Scientist: The binder covers a patch of strands, loops and a short helical stretch on a fibronectin type III-like domain-containing protein from Actinomycetes.

The target is MTIDYNEGAEVGYRWFAKTGAKPMYAFGHGLSYTTFAYDNLQVEGGDTISATFTVTNTGQRAGADVPQLYLTDAAGEERMRLLGFERVELEPGESRSVSLTADPRLIGRFDGQAGRWRITEGTYSVALGKAADALELTAETTLPEAIFGR

The starting minibinder, 69 residues long, is QSVREMIEEARERARENPDEDIEDVAADVYDRAMRKLLHDPNAKEEREEFYELLDEFAEEIAEERRRNQ

Predicted starting complex, target first:
């Protein structure tokens, strides 16, 4: 069987899987620029999920970071869904408070029969990190049942 | 590819596959759009547009399916 590895000029996921190498453009920036730390993740429920946290440039150079908040469990159902992200540019040693509010359609599911979005009552878990495979902080909140849409 | 084009593809997929759960189509197009938008720090307006397009897509397909029962 000719497998995904026989293409000459592959880019993206197939090329990286074929070689096992981390993509240079995806990882080189961290070592040659600066480092960031996350702290104080606080999450609140309500109509949706809102998060606040602190980003600090812990390195010696100015740089930008893109903290990402993921939904990892939705009322007992495992999930991996990006809820939001923010680009921050920080000077060395600078800290900044960041707030993310998820669009509630991302929290719930679309009910095709009803033609509406639904959030199931329960506990919702989120994780904050630099990428989907680099999650650093976790938090939970509870949400009431909600039905919304046109 | 723009998020509008991604939504149009999702609409076509949903119409060609009337038994496919709209939520599954929405989730796939969402994942694709977010991968695009995550790498473009200046795509804030396009991200906000995408949420509205996603909602319009889901409700439109649901309404069409009810009319075609």
């Amino acid at each position: 069987m000719t497998i995904d590895y026989n293409e000459g000029a592959e880019v993206g996921y197939r090329w990286f899987a074929k070689t096992g190498a981390k993509p240079m453009y995806a990882f080189g920036h961290g070592l040659s620029y600066t480092t960031f730390a996350y702290d104080n993740l606080q999450v609140e429920g309500g109509d949706t999920i809102s998060a606040t946290f602190t980003v600090t440039n812990t390195g010696q150079r100015a740089g930008a970071d893109v903290p990402q908040l993921y939904l990892t469990d939705a009322a007992g159902e495992e999930r991996m869904r990006l809820l939001g992200f923010e680009r921050v540019e920080l000077e060395p040693g600078e800290s900044r408070s960041v707030s993310l509010t998820a669009d509630p359609r991302l929290i719930g599911r679309f009910d095709g029969q009803a033609g509406r979005w639904r959030i199931t009552e329960g506990t919702y878990s989120v994780a904050l990190g630099k990428a989907a495979d680099a999650l650093e902080l976790t938090a939970e909140t509870t949400l009431p049942e909600a039905i919304f849409g046109r | 590819q723009s998020v509008r084009e991604m939504i149009e593809e999702a609409r076509e997929r949903a119409r060609e596959n009337p038994d496919e759960d709209i939520e599954d189509v929405a989730a796939d197009v969402y994942d694709r759009a977010m991968r695009k938008l995550l790498h473009d720090p200046n795509a804030k307006e396009e991200r906000e547009e995408f949420y509205e397009l996603l909602d319009e897509f889901a409700e439109e397909i649901a309404e069409e399916r009810r009319r075609n029962q």

Colleague: Its second and third helices lie across that patch. All structures and outcomes here are computed, and none is measured. Each variant is compared with the reference, the best design so far.

Scientist: What does A58L do in the binder's third helix?

Colleague: Computed binding goes down sharply. Ala58 rests on target Phe110, and leucine also reaches target Trp117. Despite the added contact, there may be too little room beside these rings.

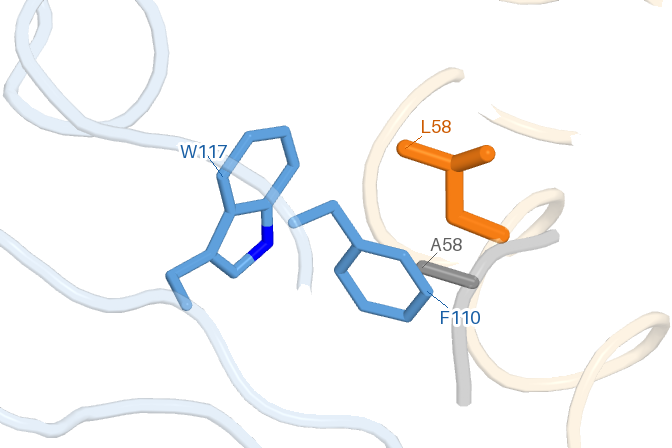
A58L beside target Phe110 and Trp117, with the old side chain gray, the new one orange and target residues blue. The close-ups each come from a single predicted structure, whose polar contacts are dashed; the text goes by what most predictions agree on, which may be fewer bonds.

Scientist: How about Y30M and L38H in the second helix, with R47M and E52Y in the third?

Colleague: The set is predicted to stabilize the complex and becomes the reference. Tyr30 touches target Arg81, Leu82 and Leu106, whereas flexible Met30 lies against Arg105, Leu106 and Trp117. His38 adds a hydrogen bond to target Gln68, Met47 gives up arginine's hold on target Phe85, and position 52 makes no steady contact either way. Binder Asp31 gains a salt bridge to target Arg81. No single swap can take the credit.

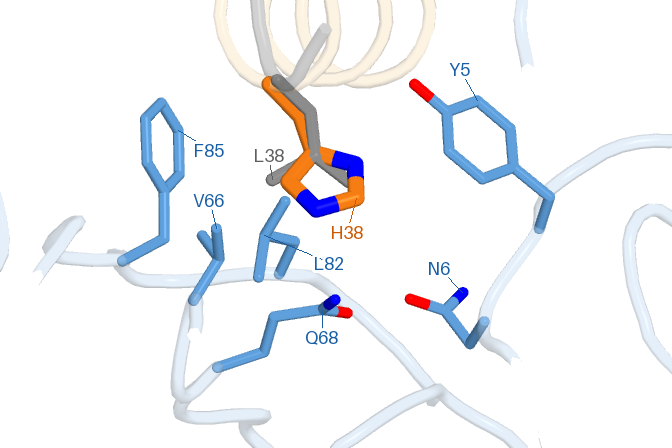
L38H near target Gln68, Leu82 and Phe85.

Scientist: And A62V, in the third helix?

Colleague: It is inferior by the score. Valine adds target Gly115 to alanine's contact with Phe110, but the binder shifts. Its Glu23 and Glu59 lose hydrogen bonds to the target backbone, which may outweigh a new salt bridge to target Arg109.

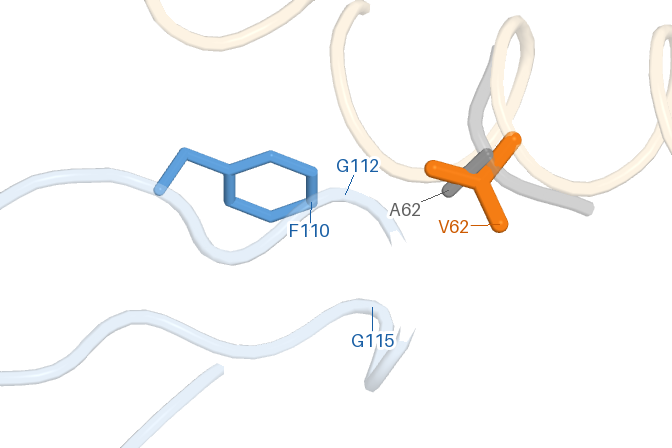
A62V near target Phe110, Gly112 and Gly115.

Scientist: What about A62H?

Colleague: That is predicted to be neutral. Histidine touches target Phe110 and Gly115 and bonds to the Gly112 backbone, perhaps offsetting the bond binder Glu59 loses to target Arg150.

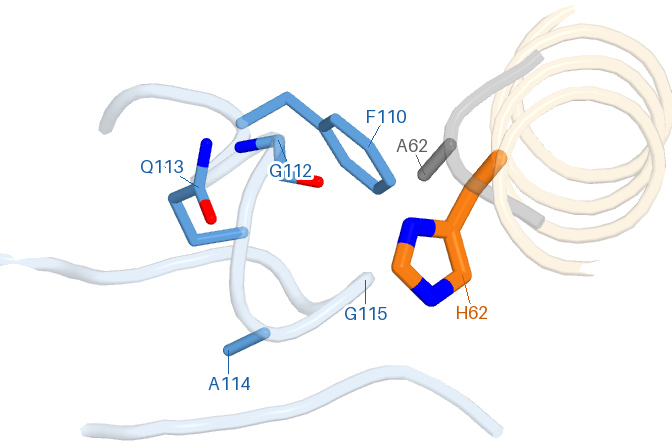
A62H near target Phe110, Gly112 and Gly115.

Scientist: And A62L?

Colleague: Leucine is predicted to diminish binding greatly. It leaves target Phe110 for Gly112, the binder shifts, and the backbone bonds made by its Glu23 and Glu59 disappear. Since histidine is tolerated, shape or polarity probably matters more than size.

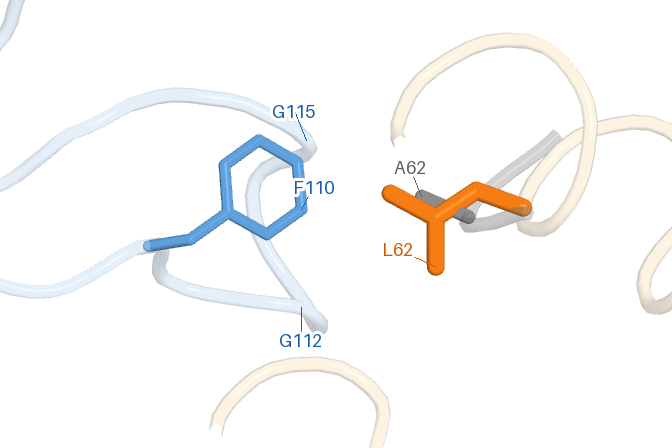
A62L near target Phe110, Gly112 and Gly115.

Scientist: What happens with K44H, early in the third helix?

Colleague: Computed binding holds steady. Lysine only grazes target Glu86 and histidine has no lasting contact, so little seems at stake.

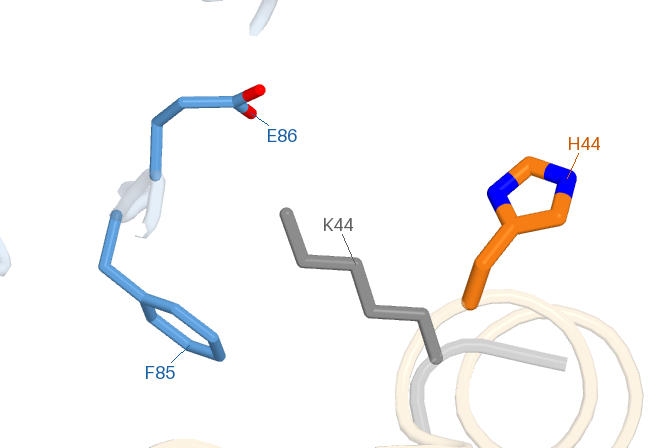
K44H near target Phe85 and Glu86.

Scientist: What of E23Q, M34Q, H38F and L54P together?

Colleague: They are predicted to be severely deleterious. The old residues touch target Arg109, Leu82, Phe85 and Trp117, among others, but the variant has no reliable placement to compare. A helix-breaking proline and a polar glutamine amid hydrophobic contacts are both suspects.

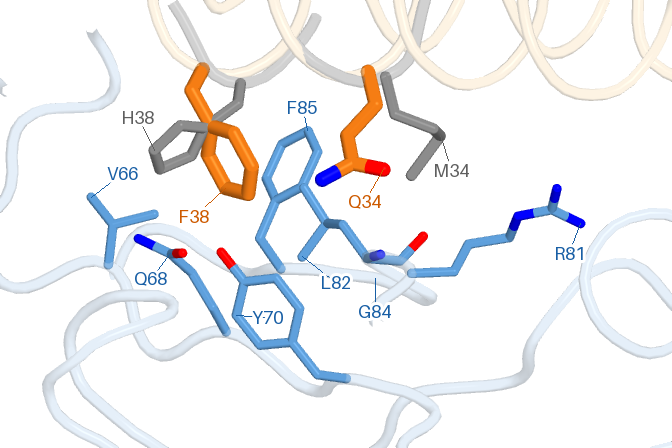
M34Q and H38F, with the variant laid onto the earlier pose, near target Gln68, Leu82 and Phe85.

Scientist: And H38L, restoring the starting residue?

Colleague: Computed binding goes up, making this the reference. The binder shifts, histidine's bond to target Gln68 vanishes, and leucine only brushes target Phe85. These contacts don't explain the gain.

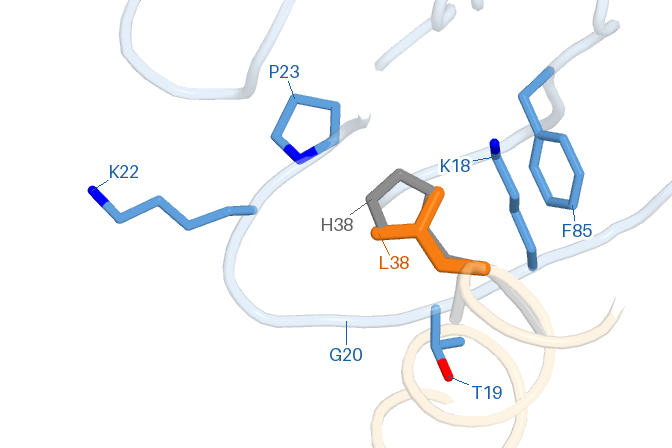
H38L, with the old binder laid onto the new pose, near target Phe85.

Scientist: How does Y51F fare in the third helix?

Colleague: It is predicted to boost binding and is carried forward as the reference. Both rings sit against target Asp103, Arg105 and Leu106, and binder Leu37 regains contact with target Phe85. Tyrosine's hydroxyl has no hydrogen bond to the target, so removing it may spare the cost of burying a polar group.

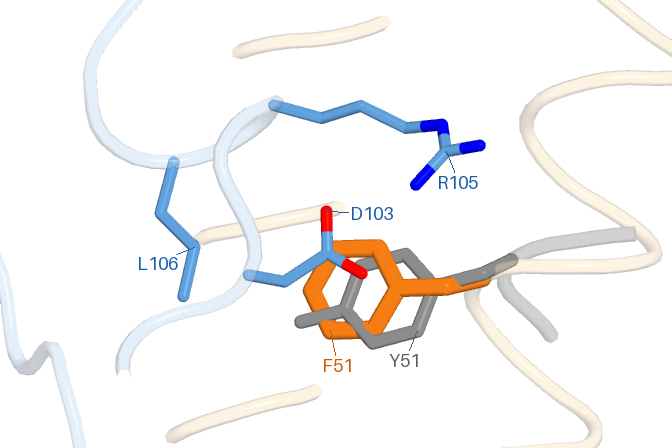
Y51F against target Asp103, Arg105 and Leu106.

Scientist: What about E23Y, L38V, D55E and A62H?

Colleague: The score is essentially unchanged. Tyr23 trades glutamate's links to target Arg109 and Phe110 for hydrogen bonds to Arg81 and the Gly108 backbone. Val38 keeps leucine's partners, now target Gln68, Leu82 and Phe85. Glu55 preserves aspartate's salt bridge to target Arg105, and His62 again bonds to target Gly112. Gains and losses may cancel.

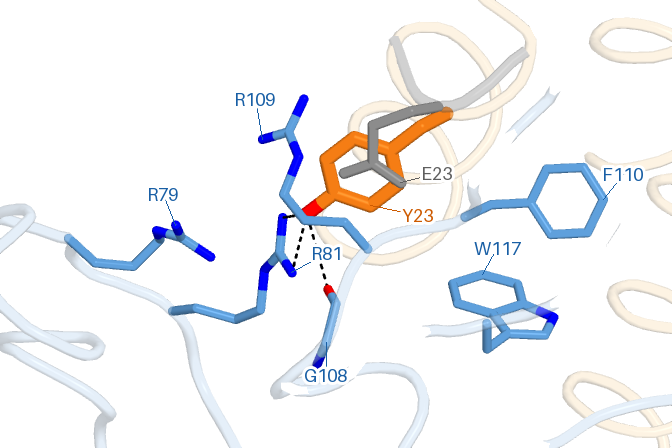
E23Y near target Arg81, Gly108, Arg109, Phe110 and Trp117.

Scientist: And E23D, L38I, M47E and R66F?

Colleague: This combination is predicted to be neutral. Asp23 keeps glutamate's contacts, while Ile38 stays on target Leu82 and Phe85 but loses Gln68. Glu47 drops the contact methionine has by now made with target Phe85, and position 66 stays free. The main interactions survive, which may be enough.

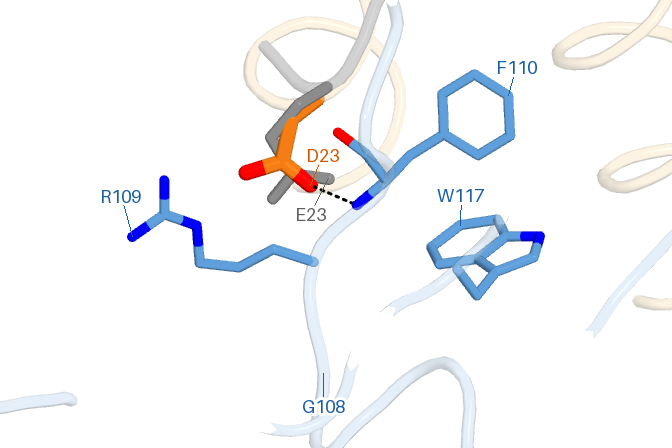
E23D near target Arg109 and Phe110.

Scientist: What do E23H, A26G, L38I and D55P do?

Colleague: They are predicted to destabilize the complex badly. His23 and Pro55 lose the salt bridges to target Arg109 and Arg105, Gly26 loses a faint touch on target Trp117, and Ile38 moves to target Val66 and Arg87 as the binder shifts. Glycine and proline may also weaken the helices, though the causes can't be separated.

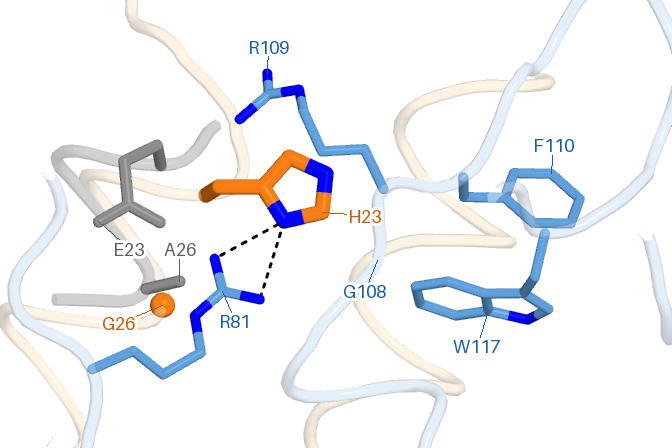
E23H and A26G, with the old binder laid onto the new pose, near target Arg81, Arg109, Phe110 and Trp117.

Scientist: What about M34W, in the second helix?

Colleague: Computed binding drops steeply. Tryptophan keeps methionine's contacts with target Leu82, Leu83 and Leu106 and adds Gly84 and Phe85. But binder Leu37 and Met47 come off Phe85, and binder Asp31 loses its salt bridge. The bulky ring seems to displace its neighbors.

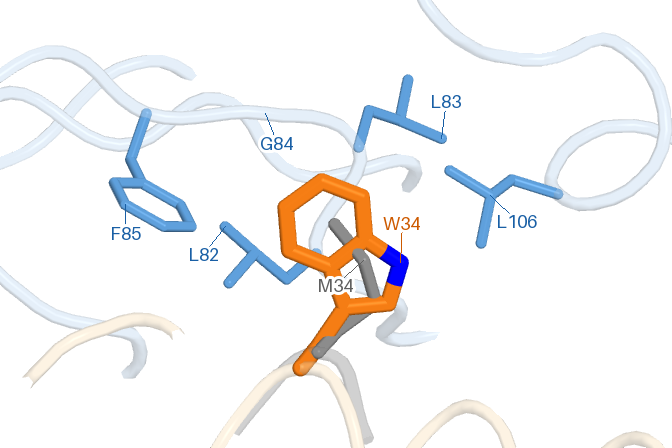
M34W against target Leu82, Leu83, Gly84, Phe85 and Leu106.

Scientist: How does A62V do on the current reference?

Colleague: Here it is predicted to be neutral. Valine again touches target Phe110 and Gly115, but the binder stays put and its Arg66 bonds to the target Gln113 backbone. The swap's cost apparently depends on the surrounding design.

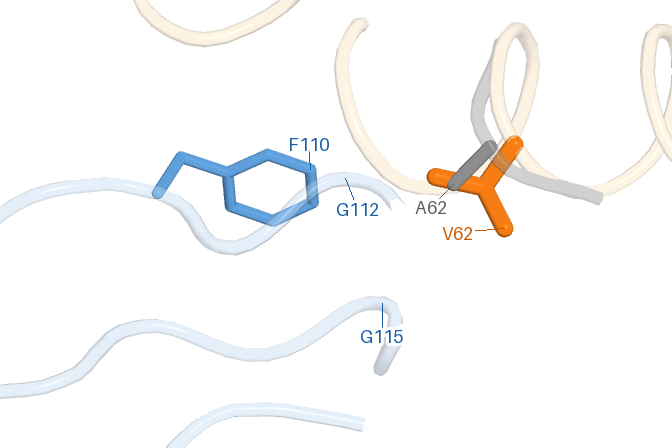
A62V beside target Phe110, Gly112 and Gly115.

Scientist: And E23D alone?

Colleague: Computed binding stays about level. The shorter acid still reaches target Arg109 for a salt bridge and the Phe110 backbone for a hydrogen bond.

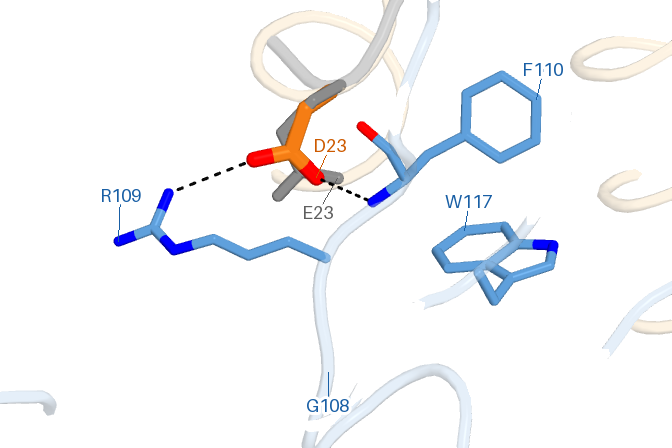
E23D beside target Arg109 and Phe110.

Scientist: What about E16A, in the first helix?

Colleague: It makes no real difference to the score. Neither side chain has a steady contact with the target.

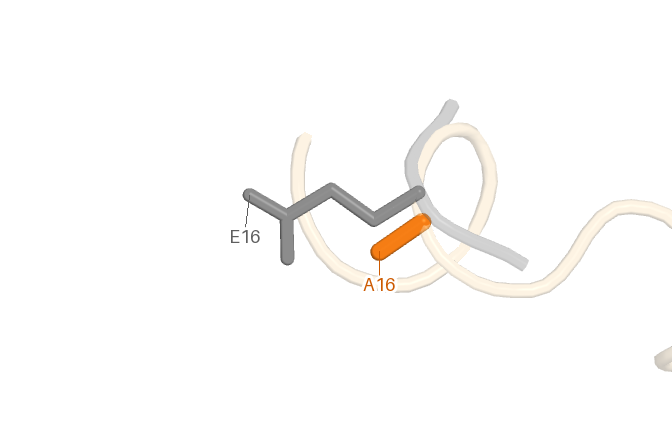
E16A, with no target residue close enough to draw.

Scientist: And I22V, in the second helix?

Colleague: The prediction is neutral. Valine is one carbon smaller but still provides a hydrophobic contact with target Phe110.

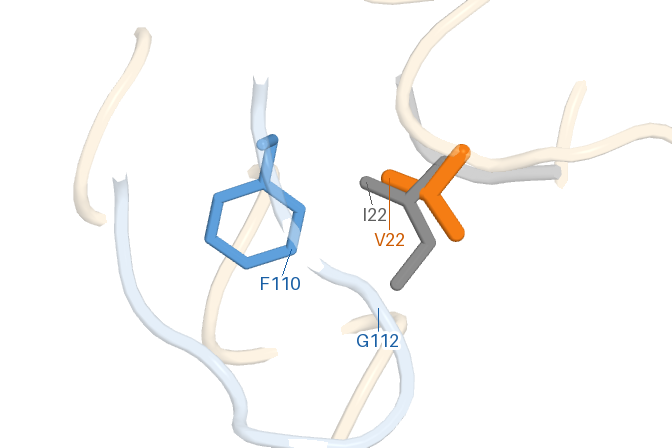
I22V near target Phe110 and Gly112.

Scientist: What happens with M30H, L54W, A58R and A62V?

Colleague: The variant is far inferior by the score. The binder docks differently, with His30 and Trp54 leaving target Trp117 for the area around Arg81, although Val62 stays on target Phe110. Arg58 puts a positive charge near target Arg81. Repulsion and crowding could both contribute.

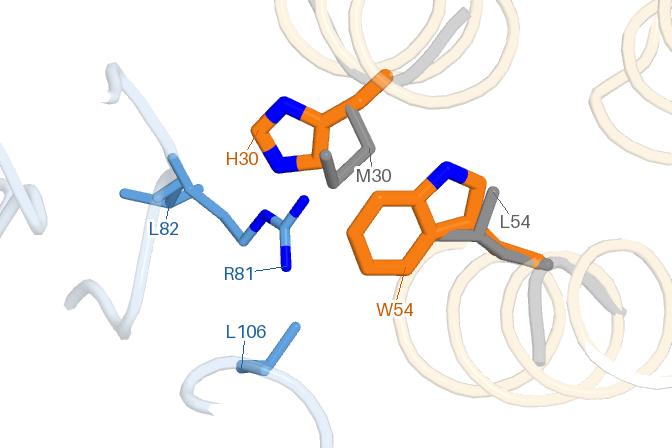
M30H and L54W, with the old binder laid onto the new pose, near target Arg81, Leu82 and Leu106.

Scientist: And I22T, M34S, D55E and R66L?

Colleague: Together they are predicted to diminish binding strongly. Thr22 and Glu55 keep their predecessors' target partners, and Leu66 skims target Gln113. Small, polar Ser34 retains only target Leu82 of methionine's three leucines, and the binder shifts. That lost packing is a plausible cause, but it isn't isolated.

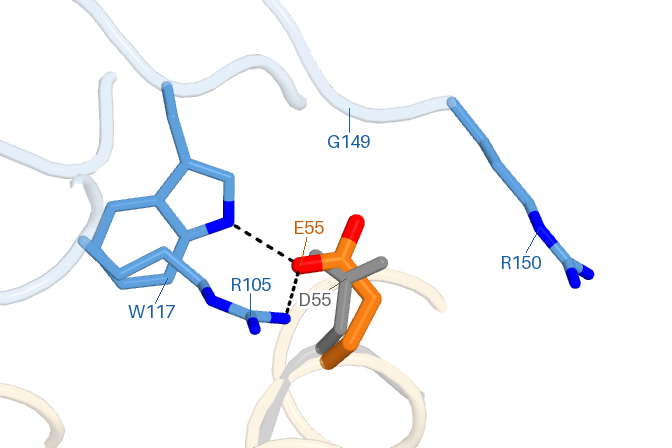
D55E near target Arg105, Trp117 and Arg150.

Scientist: Which design is best overall?

Colleague: The one carrying Y30M, R47M, Y51F and E52Y, with Leu38 restored. It is far superior to the start by the score, and its interface is predicted with confidence.

Its sequence is QSVREMIEEARERARENPDEDIEDVAADVMDRAMRKLLHDPNAKEEMEEFFYLLDEFAEEIAEERRRNQ

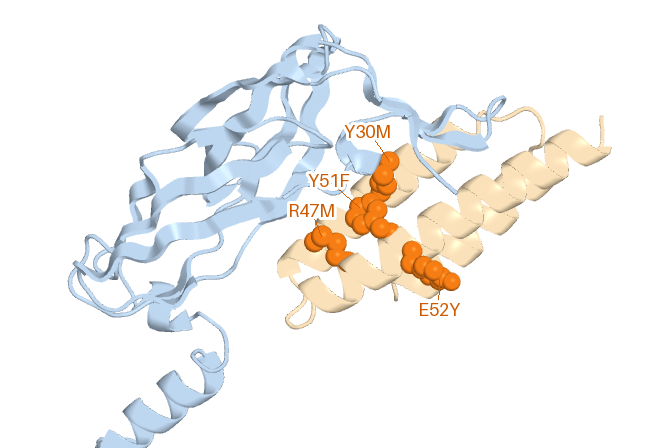
The final complex, with the target pale blue, the binder pale orange and side chains that differ from the start as orange spheres.

Scientist: So what does this target want from a binder?

Colleague: The predictions favor hydrophobic side chains of the right fit. Binder Met30, Met34 and Phe51 gather around target Leu106, with phenylalanine preferred over tyrosine at 51. Binder Leu37, Leu38 and Met47 cover target Phe85, and aliphatic residues suit 38. Binder Leu54 meets target Trp117, while Ile22 or Val22 and the small Ala58 and Ala62 sit on target Phe110.

Around that core, the predictions favor acids at binder positions 23, 31 and 55, facing target Arg109, Arg81 and Arg105, though 23 shows some latitude. They disfavor leucine at 58 or 62 and tryptophan at 34. Combinations that put proline in a helix, a polar residue at 34 or arginine at 58 also fare poorly. Extra contacts alone don't ensure better computed binding, especially when they displace existing ones.